# Side-chain substitutions in a minibinder for ribosomal protein uS8m

The target was small ribosomal subunit protein uS8m: MSLVNLGNVCAHLQNCSRARVGLTAIPYTKLHLNFAYNLYKNGFLSSLQRGSTKGPDITPVEVTPDNISTRKLWLGLKYRENKPVISSCRLISKPSLKINLDPHDMRKLCSGNSVRLVKPLAPGELILVRCGNEIMDINDAIAKKLGGELLCRIR

The starting design was a 68-residue minibinder: GPLFLFTVKDEPNEKIFAALYYDEEKGTYNIYIVVVKNGRERKYPYKSDIKSQDDAFKALVELLDRFD

In silico complex, binder last:
């Protein structure tokens, strides 16, 4: 998965949240599905659906799915007390500077310490890590004693 | 209702979904293939009594891959 593509997804979700969008789509890929699942699992999304480029209609009509190559991943955005649940979504690693941490350094981030210019984990914040072919919460990576690349942070 | 309901096939006469449900009584997850044909819905078990949501989601993705 390209960090450029993930950065575009993060920017899209942040922009949609600021604009109070209820339902939005991103390109369907296996990695985007795993990213969105982690957001859903941690309470940042209300729903996760597969669909087409047509999206929800303003008037009720039957939606016909397009071919596999045009599939989208539809994400429900959440709002609480007049504020978006996703207030920011930002990459940590960049194509020019990828940040890989072992579990020891990850624990430092979760314990209130900065590591390699990465600010510590804030209350209620989610940091996603790529461990091999899986994307997971930094706390899950620590529990599994897995090192990996810090992808993004969501709050 | 299901935690996840993913469209696999959407034809005028037949719709197929991969669906993941949580059974609150057992505390387990179940995955079904849901076929809606001529207005009739039928559920076919794919995998049952999965204990963790992560494992259930992985199994759901595996099912989607079989149709893709």
């Amino acid at each position: 998965m390209s960090l450029v593509n993930l950065g575009n997804v993060c920017a899209h979700l942040q922009n949609c949240s600021r604009a109070r969008v209820g339902l939005t789509a991103i390109p369907y890929t296996k990695l985007h599905l795993n990213f969105a699942y982690n957001l859903y699992k941690n309470g940042f999304l209300s729903s996760l659906q597969r669909g087409s480029t047509k999206g929800p209609d303003i008037t009720p009509v039957e939606v016909t799915p397009d071919n596999i190559s045009t599939r989208k991943l539809w994400l429900g955005l959440k709002y609480r007390e007049n504020k978006p649940v996703i207030s920011s979504c930002r990459l940590i690693s960049k194509p020019s500077l990828k940040i890989n941490l072992d579990p020891h350094d990850m624990r430092k981030l979760c314990s209130g310490n900065s590591v390699r210019l990465v600010k510590p984990l804030a209350p209620g914040e989610l940091i996603l890590v790529r461990c091999g072919n899986e994307i997971m919460d930094i706390n899950d990576a620590i529990a599994k004693k897995l090192g990996g690349e810090l992808l993004c942070r969501i709050r | 209702g299901p935690l996840f309901l993913f469209t696999v096939k959407d034809e005028p006469n037949e719709k197929i979904f991969a669906a993941l449900y949580y059974d609150e009584e057992k505390g387990t997850y179940n995955i079904y293939i849901v076929v809606v044909k001529n207005g009739r819905e039928r559920k076919y078990p794919y995998k049952s009594d999965i204990k963790s949501q992560d494992d259930a989601f992985k199994a759901l993705v595996e099912l989607l891959d079989r149709f893709d």

The site combined a hydrophobic patch on the target (Leu33, Tyr37, Tyr40, Leu48) with the charged Lys30, Lys41, Arg50 and Glu134. The binder met it mainly through its first strand and its helix. All structures and changes in binding were predicted by computer, and none was measured. Each candidate carried substitutions in the binder and was compared with the best design so far, called the reference.

1. The first candidate had valine in place of Phe57, a helix residue that rested on target Leu33 and Tyr37. In the prediction, this appeared to impair binding, and it was dropped. No reliable complex emerged; valine was probably too short to cover the patch.

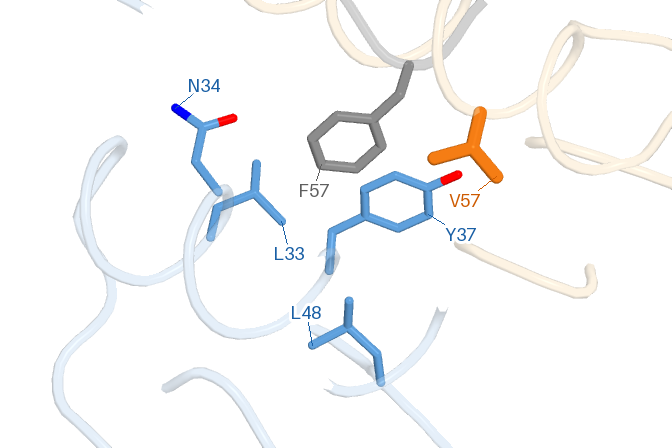
Valine in place of Phe57 near target Leu33 and Tyr37, with the old side chain gray, the new one orange and target residues blue. These views use one predicted model apiece and draw its polar contacts as dashes; the text follows the consensus of the predictions, so the two can differ.

2. Tyrosine stood in place of both Asp54 and Leu64, aspartate in place of Phe57 and tryptophan in place of Asp68. Asp54 had engaged target Tyr37 and Lys41, Phe57 the hydrophobic patch, and Asp68 target Arg50. In predicted binding, the candidate was impaired, and it was set aside. Its placement was uncertain, perhaps reflecting lost salt bridges and a charge on the patch.

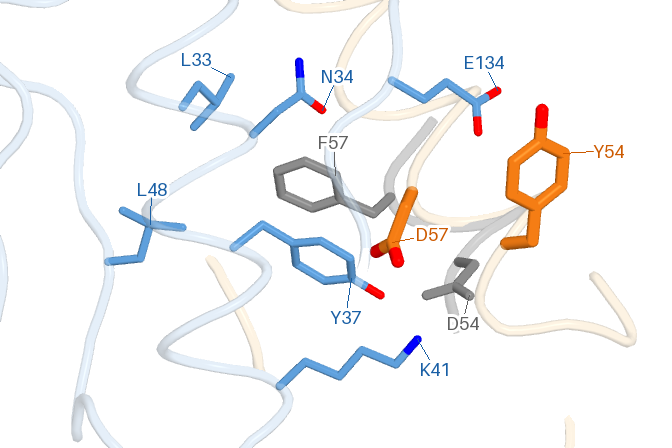
Tyr54 and Asp57 overlaid on the earlier pose, near target Leu33, Tyr37 and Lys41.

3. The binder received tyrosine in place of Phe6, isoleucine in place of Thr7, tryptophan in place of Asp10 and glutamate in place of Lys15. Phe6 had lain against target Leu33, Gln49 and Arg50, and the Thr7 backbone had bonded to that arginine. The computed outcome was a decline, so none was kept. Without a dependable structure, no single cause could be identified.

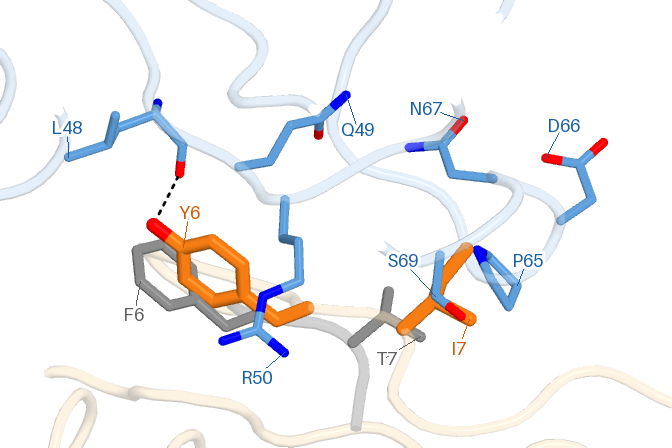
The substituted Tyr6 and Ile7 near target Gln49 and Arg50.

4. Methionine was tried in place of Phe57, which touched target Leu33 and Tyr37. Against the reference, predicted binding was better, and this candidate became the reference. Met57 touched only target Tyr37, but binder Thr7 gained hydrogen bonds to the target's Arg50 backbone and packing against its Thr70. A flexible hydrophobic side chain may have let the strand settle closer.

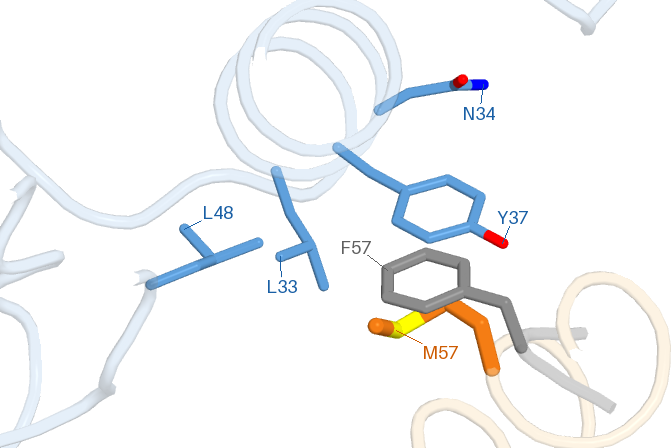
Methionine in place of Phe57 near target Leu33 and Tyr37.

5. This candidate had alanine in place of Val8, glutamate in place of Lys58, aspartate in place of Leu64 and phenylalanine in place of Asp65. Lys58 and Asp65 had formed salt bridges with target Glu134 and Lys30, and Leu64 had leaned on target Arg50. By the model's reckoning, it was a far weaker binder, and it was discarded. It could not be placed reliably, plausibly because both charge pairs were broken.

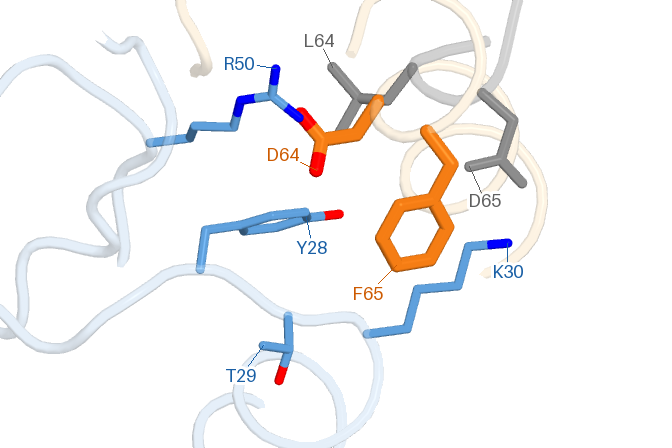
Asp64 and Phe65 overlaid on the earlier pose, near target Lys30 and Arg50.

6. Leucine went in place of Gln53, a helix residue that hydrogen-bonded to and packed against target Tyr37. Once it was introduced, predicted binding became far weaker, and the reference stood. No clear binding mode remained. The hydrogen bond may have mattered in this particular sequence background.

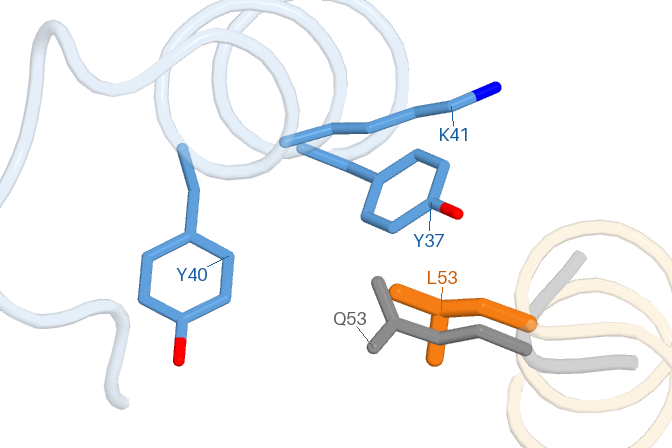
Leucine in place of Gln53 near target Tyr37, Tyr40 and Lys41.

7. Methionine was put in place of Phe4, which reached from the first strand to target Tyr37, Tyr40 and Leu48. This appeared to impair modelled binding severely and was not retained. The complex was poorly defined, but the result suggested that a flat ring suited these tyrosines better than a flexible chain.

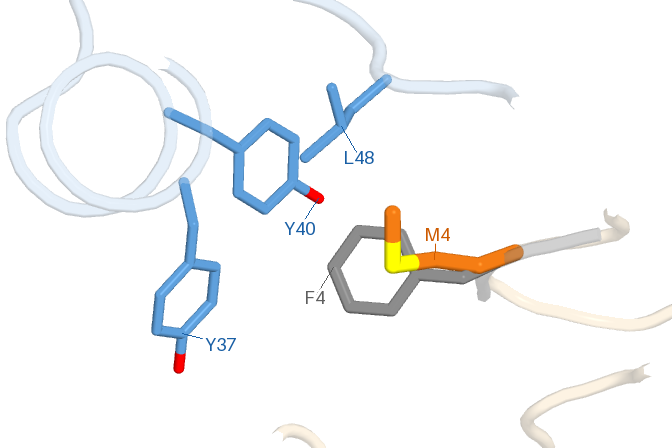
Methionine in place of Phe4, overlaid on the earlier pose near target Tyr37, Tyr40 and Leu48.

8. Alanine in place of Phe4 was combined with glutamine in place of Phe6, methionine in place of Asp54 and tyrosine in place of Asp68. The rings had covered the hydrophobic patch, and the aspartates had paired with target Lys41 and Arg50. As to predicted binding, the candidate was greatly impaired and went no further. It had no trustworthy pose, probably because packing and charge pairing were removed together.

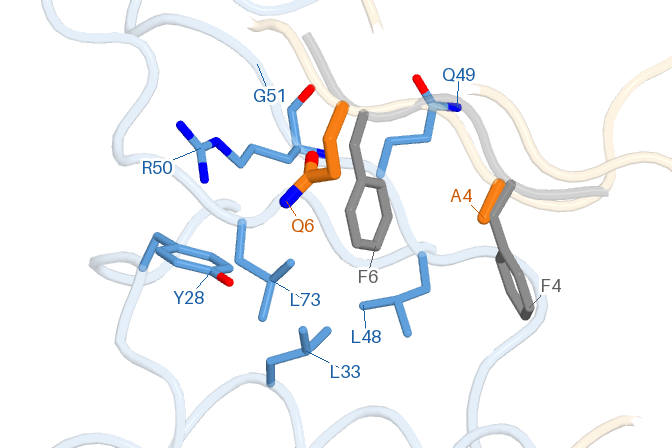
Ala4 and Gln6 overlaid on the earlier pose, near target Leu33, Leu48 and Arg50.

9. The binder was given arginine in place of Leu5, leucine in place of both Lys9 and Gln53, and phenylalanine in place of Met57. Leu5 had grazed target Gln49 and Arg50, Lys9 had brushed target Thr70, and both helix residues had contacted target Tyr37. The predicted outcome was an improvement, giving a new reference. The binder shifted, and its Arg5 paired backbone to backbone with target Arg50. Leu53 lay on target Tyr37, Phe57 spanned target Leu33 and Tyr37, and Phe6 reached target Leu48. Leu53, harmful alone, was thus acceptable in this company, though no substitution could be credited separately.

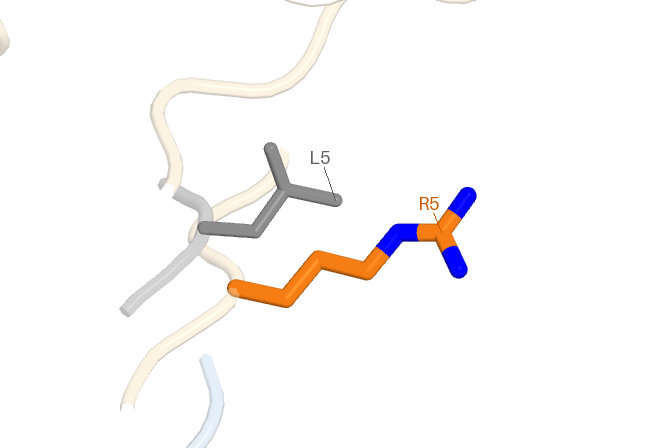
Arginine in place of binder Leu5.

10. The second strand received tyrosine in place of Phe17, leucine in place of Ala18 and lysine in place of Tyr22. None of the old residues had touched the target consistently. Compared with the reference, computed binding was far better, and all three were carried forward. Tyr17 only skimmed target Ile58, yet binder Thr7 gained packing and a hydrogen bond with target Thr70, and binder Asp10 bonded to the target's Thr59 backbone. The benefit was probably indirect, perhaps through the seating of the first strand.

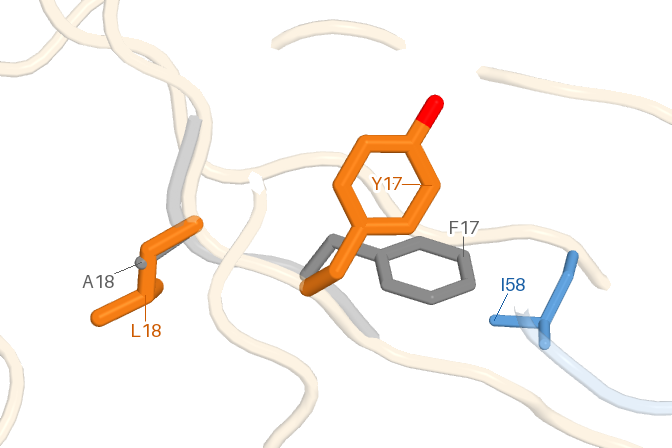
The substituted Tyr17 and Leu18 with target Ile58, the old binder overlaid on the new pose.

11. Glutamate was tried in place of Arg5, which formed a salt bridge with target Asp57 and bonded through its backbone to target Gln49 and Arg50. The model judged this a weaker binder, so arginine stayed. Glu5 kept only the backbone pairing with target Arg50, and the strand lost contacts with target Thr59 and Thr70. Repulsion from target Asp57 was the likely cause.

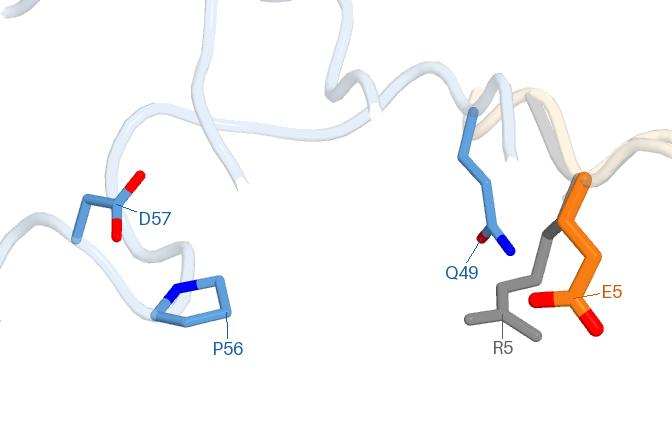
Glutamate in place of Arg5 near target Gln49 and Asp57.

12. This candidate carried tyrosine in place of Pro2, histidine in place of Arg5, and methionine in place of both Pro12 and Phe57. Pro2 had no lasting contact, while Arg5 had paired with target Asp57, Pro12 had touched target Thr64, and Phe57 the patch. With these introduced, predicted binding became much weaker, and the reference was kept. No settled pose was found. Since Met57 had helped earlier, the other substitutions or the altered background may have been responsible.

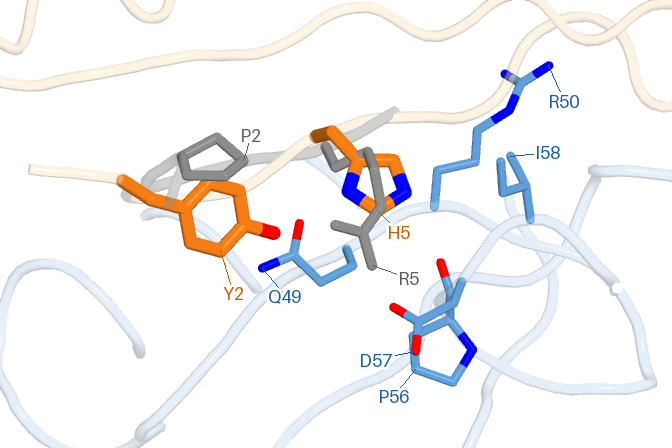
Tyr2 and His5 overlaid on the earlier pose, near target Gln49 and Asp57.

13. Arginine went in place of Lys47, a fourth-strand residue without persistent target contact. It appeared to have essentially no effect on predicted binding and was not adopted. Arg47 also stayed clear of the target, although binder Glu11 gained a hydrogen bond to the target's Asn67 backbone. Exchanging like charges outside the interface presumably changed little.

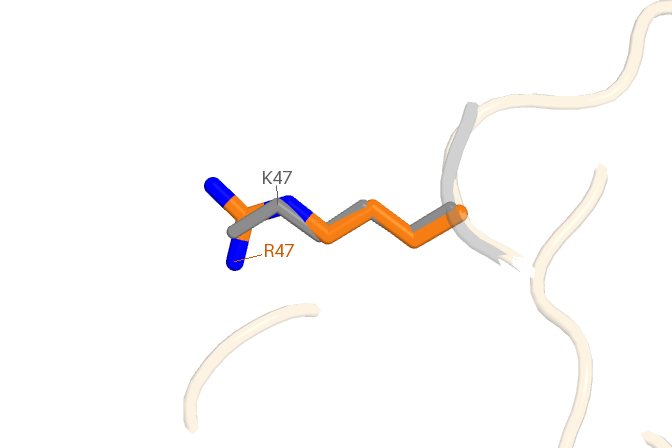
Arginine in place of binder Lys47.

14. Asparagine in place of Arg5 came with leucine in place of Phe6 and tyrosine in place of Leu53. The old side chains had contacted target residues including Asp57, Leu33 and Tyr37, respectively. In terms of computed binding, the candidate was badly impaired, and it was rejected. Its position was unresolved; the missing charge and ring on the first strand could both have contributed.

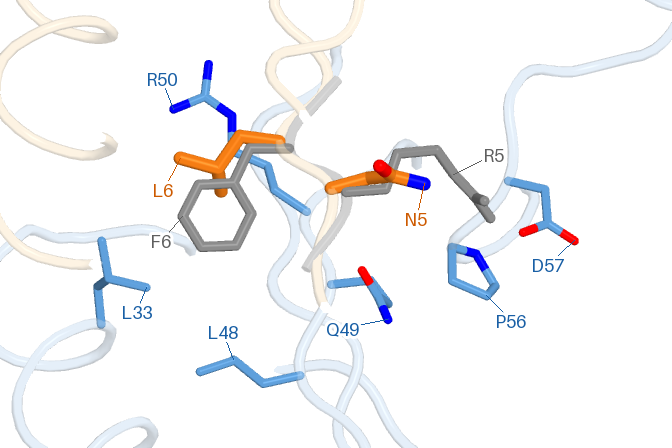
Asn5 and Leu6 overlaid on the earlier pose, near target Leu33, Arg50 and Asp57.

15. The binder took methionine in place of Phe4, lysine in place of Phe57 and tryptophan in place of Leu64. Both rings had packed against target Tyr37, and Leu64 against target Tyr28 and Arg50. The modelled outcome was a steep decline, leaving the reference unchanged. No credible complex resulted. Met4 had already been damaging alone, and a charge on the hydrophobic patch probably added to the cost.

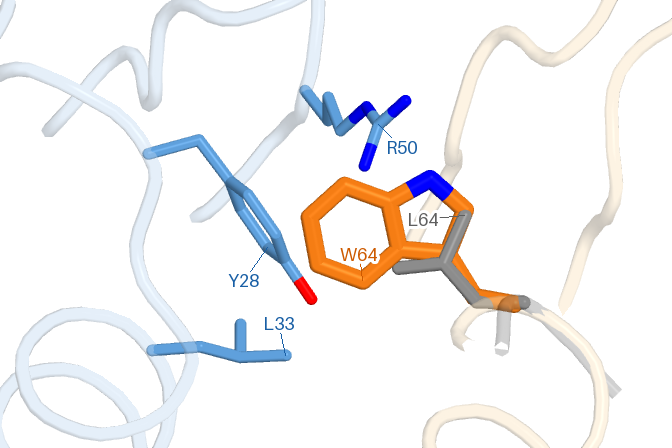
Tryptophan in place of Leu64, overlaid on the earlier pose near target Tyr28 and Arg50.

16. Phenylalanine stood in place of Leu3, isoleucine in place of both Leu9 and Phe57, and tyrosine in place of Lys15. The Leu3 backbone had bonded to target Gln49, Lys15 had engaged target Ile58, Thr59 and Thr64, and Phe57 the patch. Set against the reference, predicted binding was far worse, and nothing was retained. The arrangement was uncertain, but branched Ile57 may have fitted poorly, as valine seemed to, and Tyr15 may have disturbed the loop contacts.

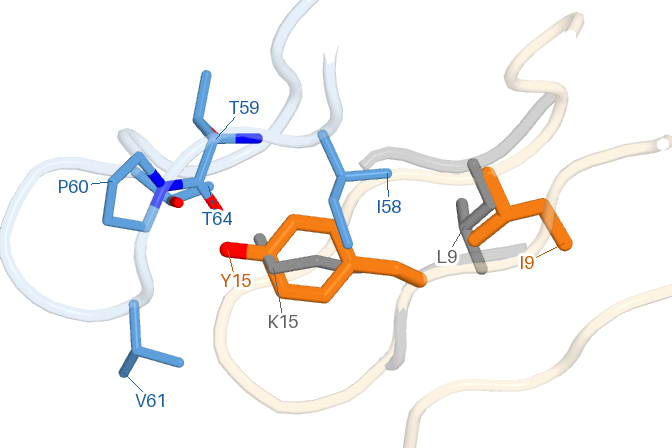
Ile9 and Tyr15 overlaid on the earlier pose, near target Ile58, Thr59 and Thr64.

17. This candidate had proline in place of Arg5, lysine in place of Leu9, alanine in place of Leu18 and glutamine in place of Leu53. Arg5 had paired with target Asp57 and Leu53 had rested on target Tyr37; the other two made little or no contact. By the model's estimate, it bound far more weakly, and it was dropped. Pro5 packed against target Gln49 and kept a backbone bond with target Arg50, while Gln53 bonded to target Tyr37. However, the salt bridge was gone and binder Asp10 lost contacts with target Ile58 and Thr59, suggesting a looser hold on that loop.

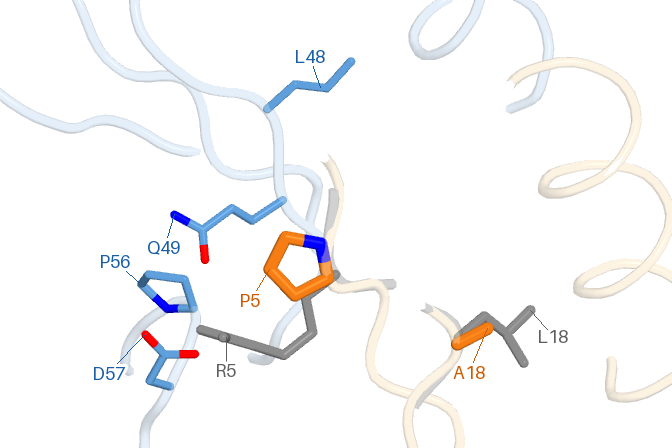
The substituted Pro5 and Ala18, with target Gln49 and Asp57.

18. Glutamine went in place of Leu9, isoleucine in place of Asp10, serine in place of Glu11 and leucine in place of Asp54. Asp10 had bonded to target Thr59 and touched target Ile58 and Ile68, while Asp54 had engaged target Tyr37 and Lys41. Once these were introduced, expected binding became far weaker, and the reference stood. No convincing pose remained, plausibly because hydrophobic side chains could not replace the aspartates' polar bonds.

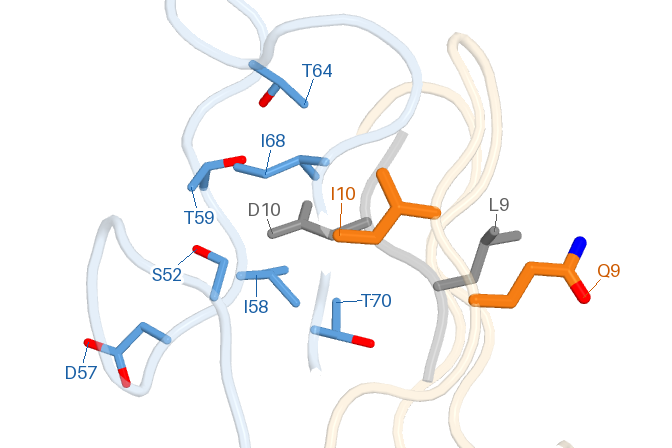
Gln9 and Ile10 overlaid on the earlier pose, near target Ile58, Thr59 and Ile68.

The best design overall was candidate 10: GPLFRFTVLDEPNEKIYLALYKDEEKGTYNIYIVVVKNGRERKYPYKSDIKSLDDAFKALVELLDRFD

It differed from the start by Arg5, Leu9, Tyr17, Leu18, Lys22 and Leu53. It was predicted to bind far better, and its interface was modelled with confidence.

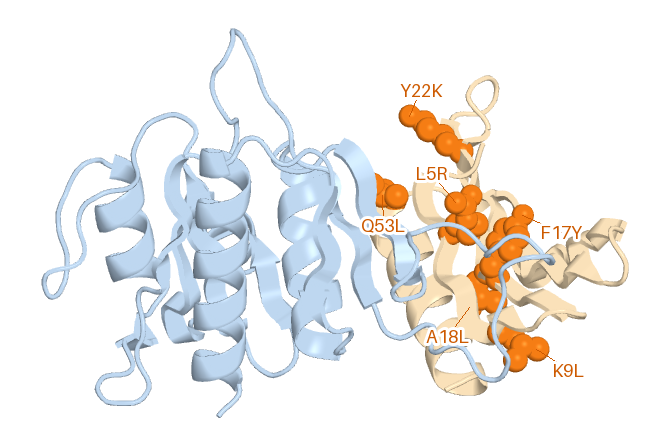
The final complex, with the target pale blue, the binder pale orange and side chains that differ from the start as orange spheres.

The predictions favored a binder whose first strand paired with the target backbone at Arg50, through binder positions 5 and 7, and laid aromatic Phe4 and Phe6 on the hydrophobic patch. Arginine at position 5 suited target Asp57, while binder Asp10 and Lys15 held the target loop around Thr59. On the binder helix, position 57 called for a large hydrophobic residue, phenylalanine or methionine according to background, and leucine at 53 was likewise conditional. Binder Asp54, Lys58, Asp65 and Asp68 complemented target Lys41, Glu134, Lys30 and Arg50, respectively. Binder Tyr17, Leu18 and Lys22 helped as a group, despite scarcely contacting the target.

Single substitutions argued against methionine at binder position 4, glutamate at 5 and valine at 57. Less directly, since those substitutions came in combinations, the predictions also disfavored placing a charge at 57, replacing Phe6, or stripping away the salt bridges and the hydrogen bonds to the target loop.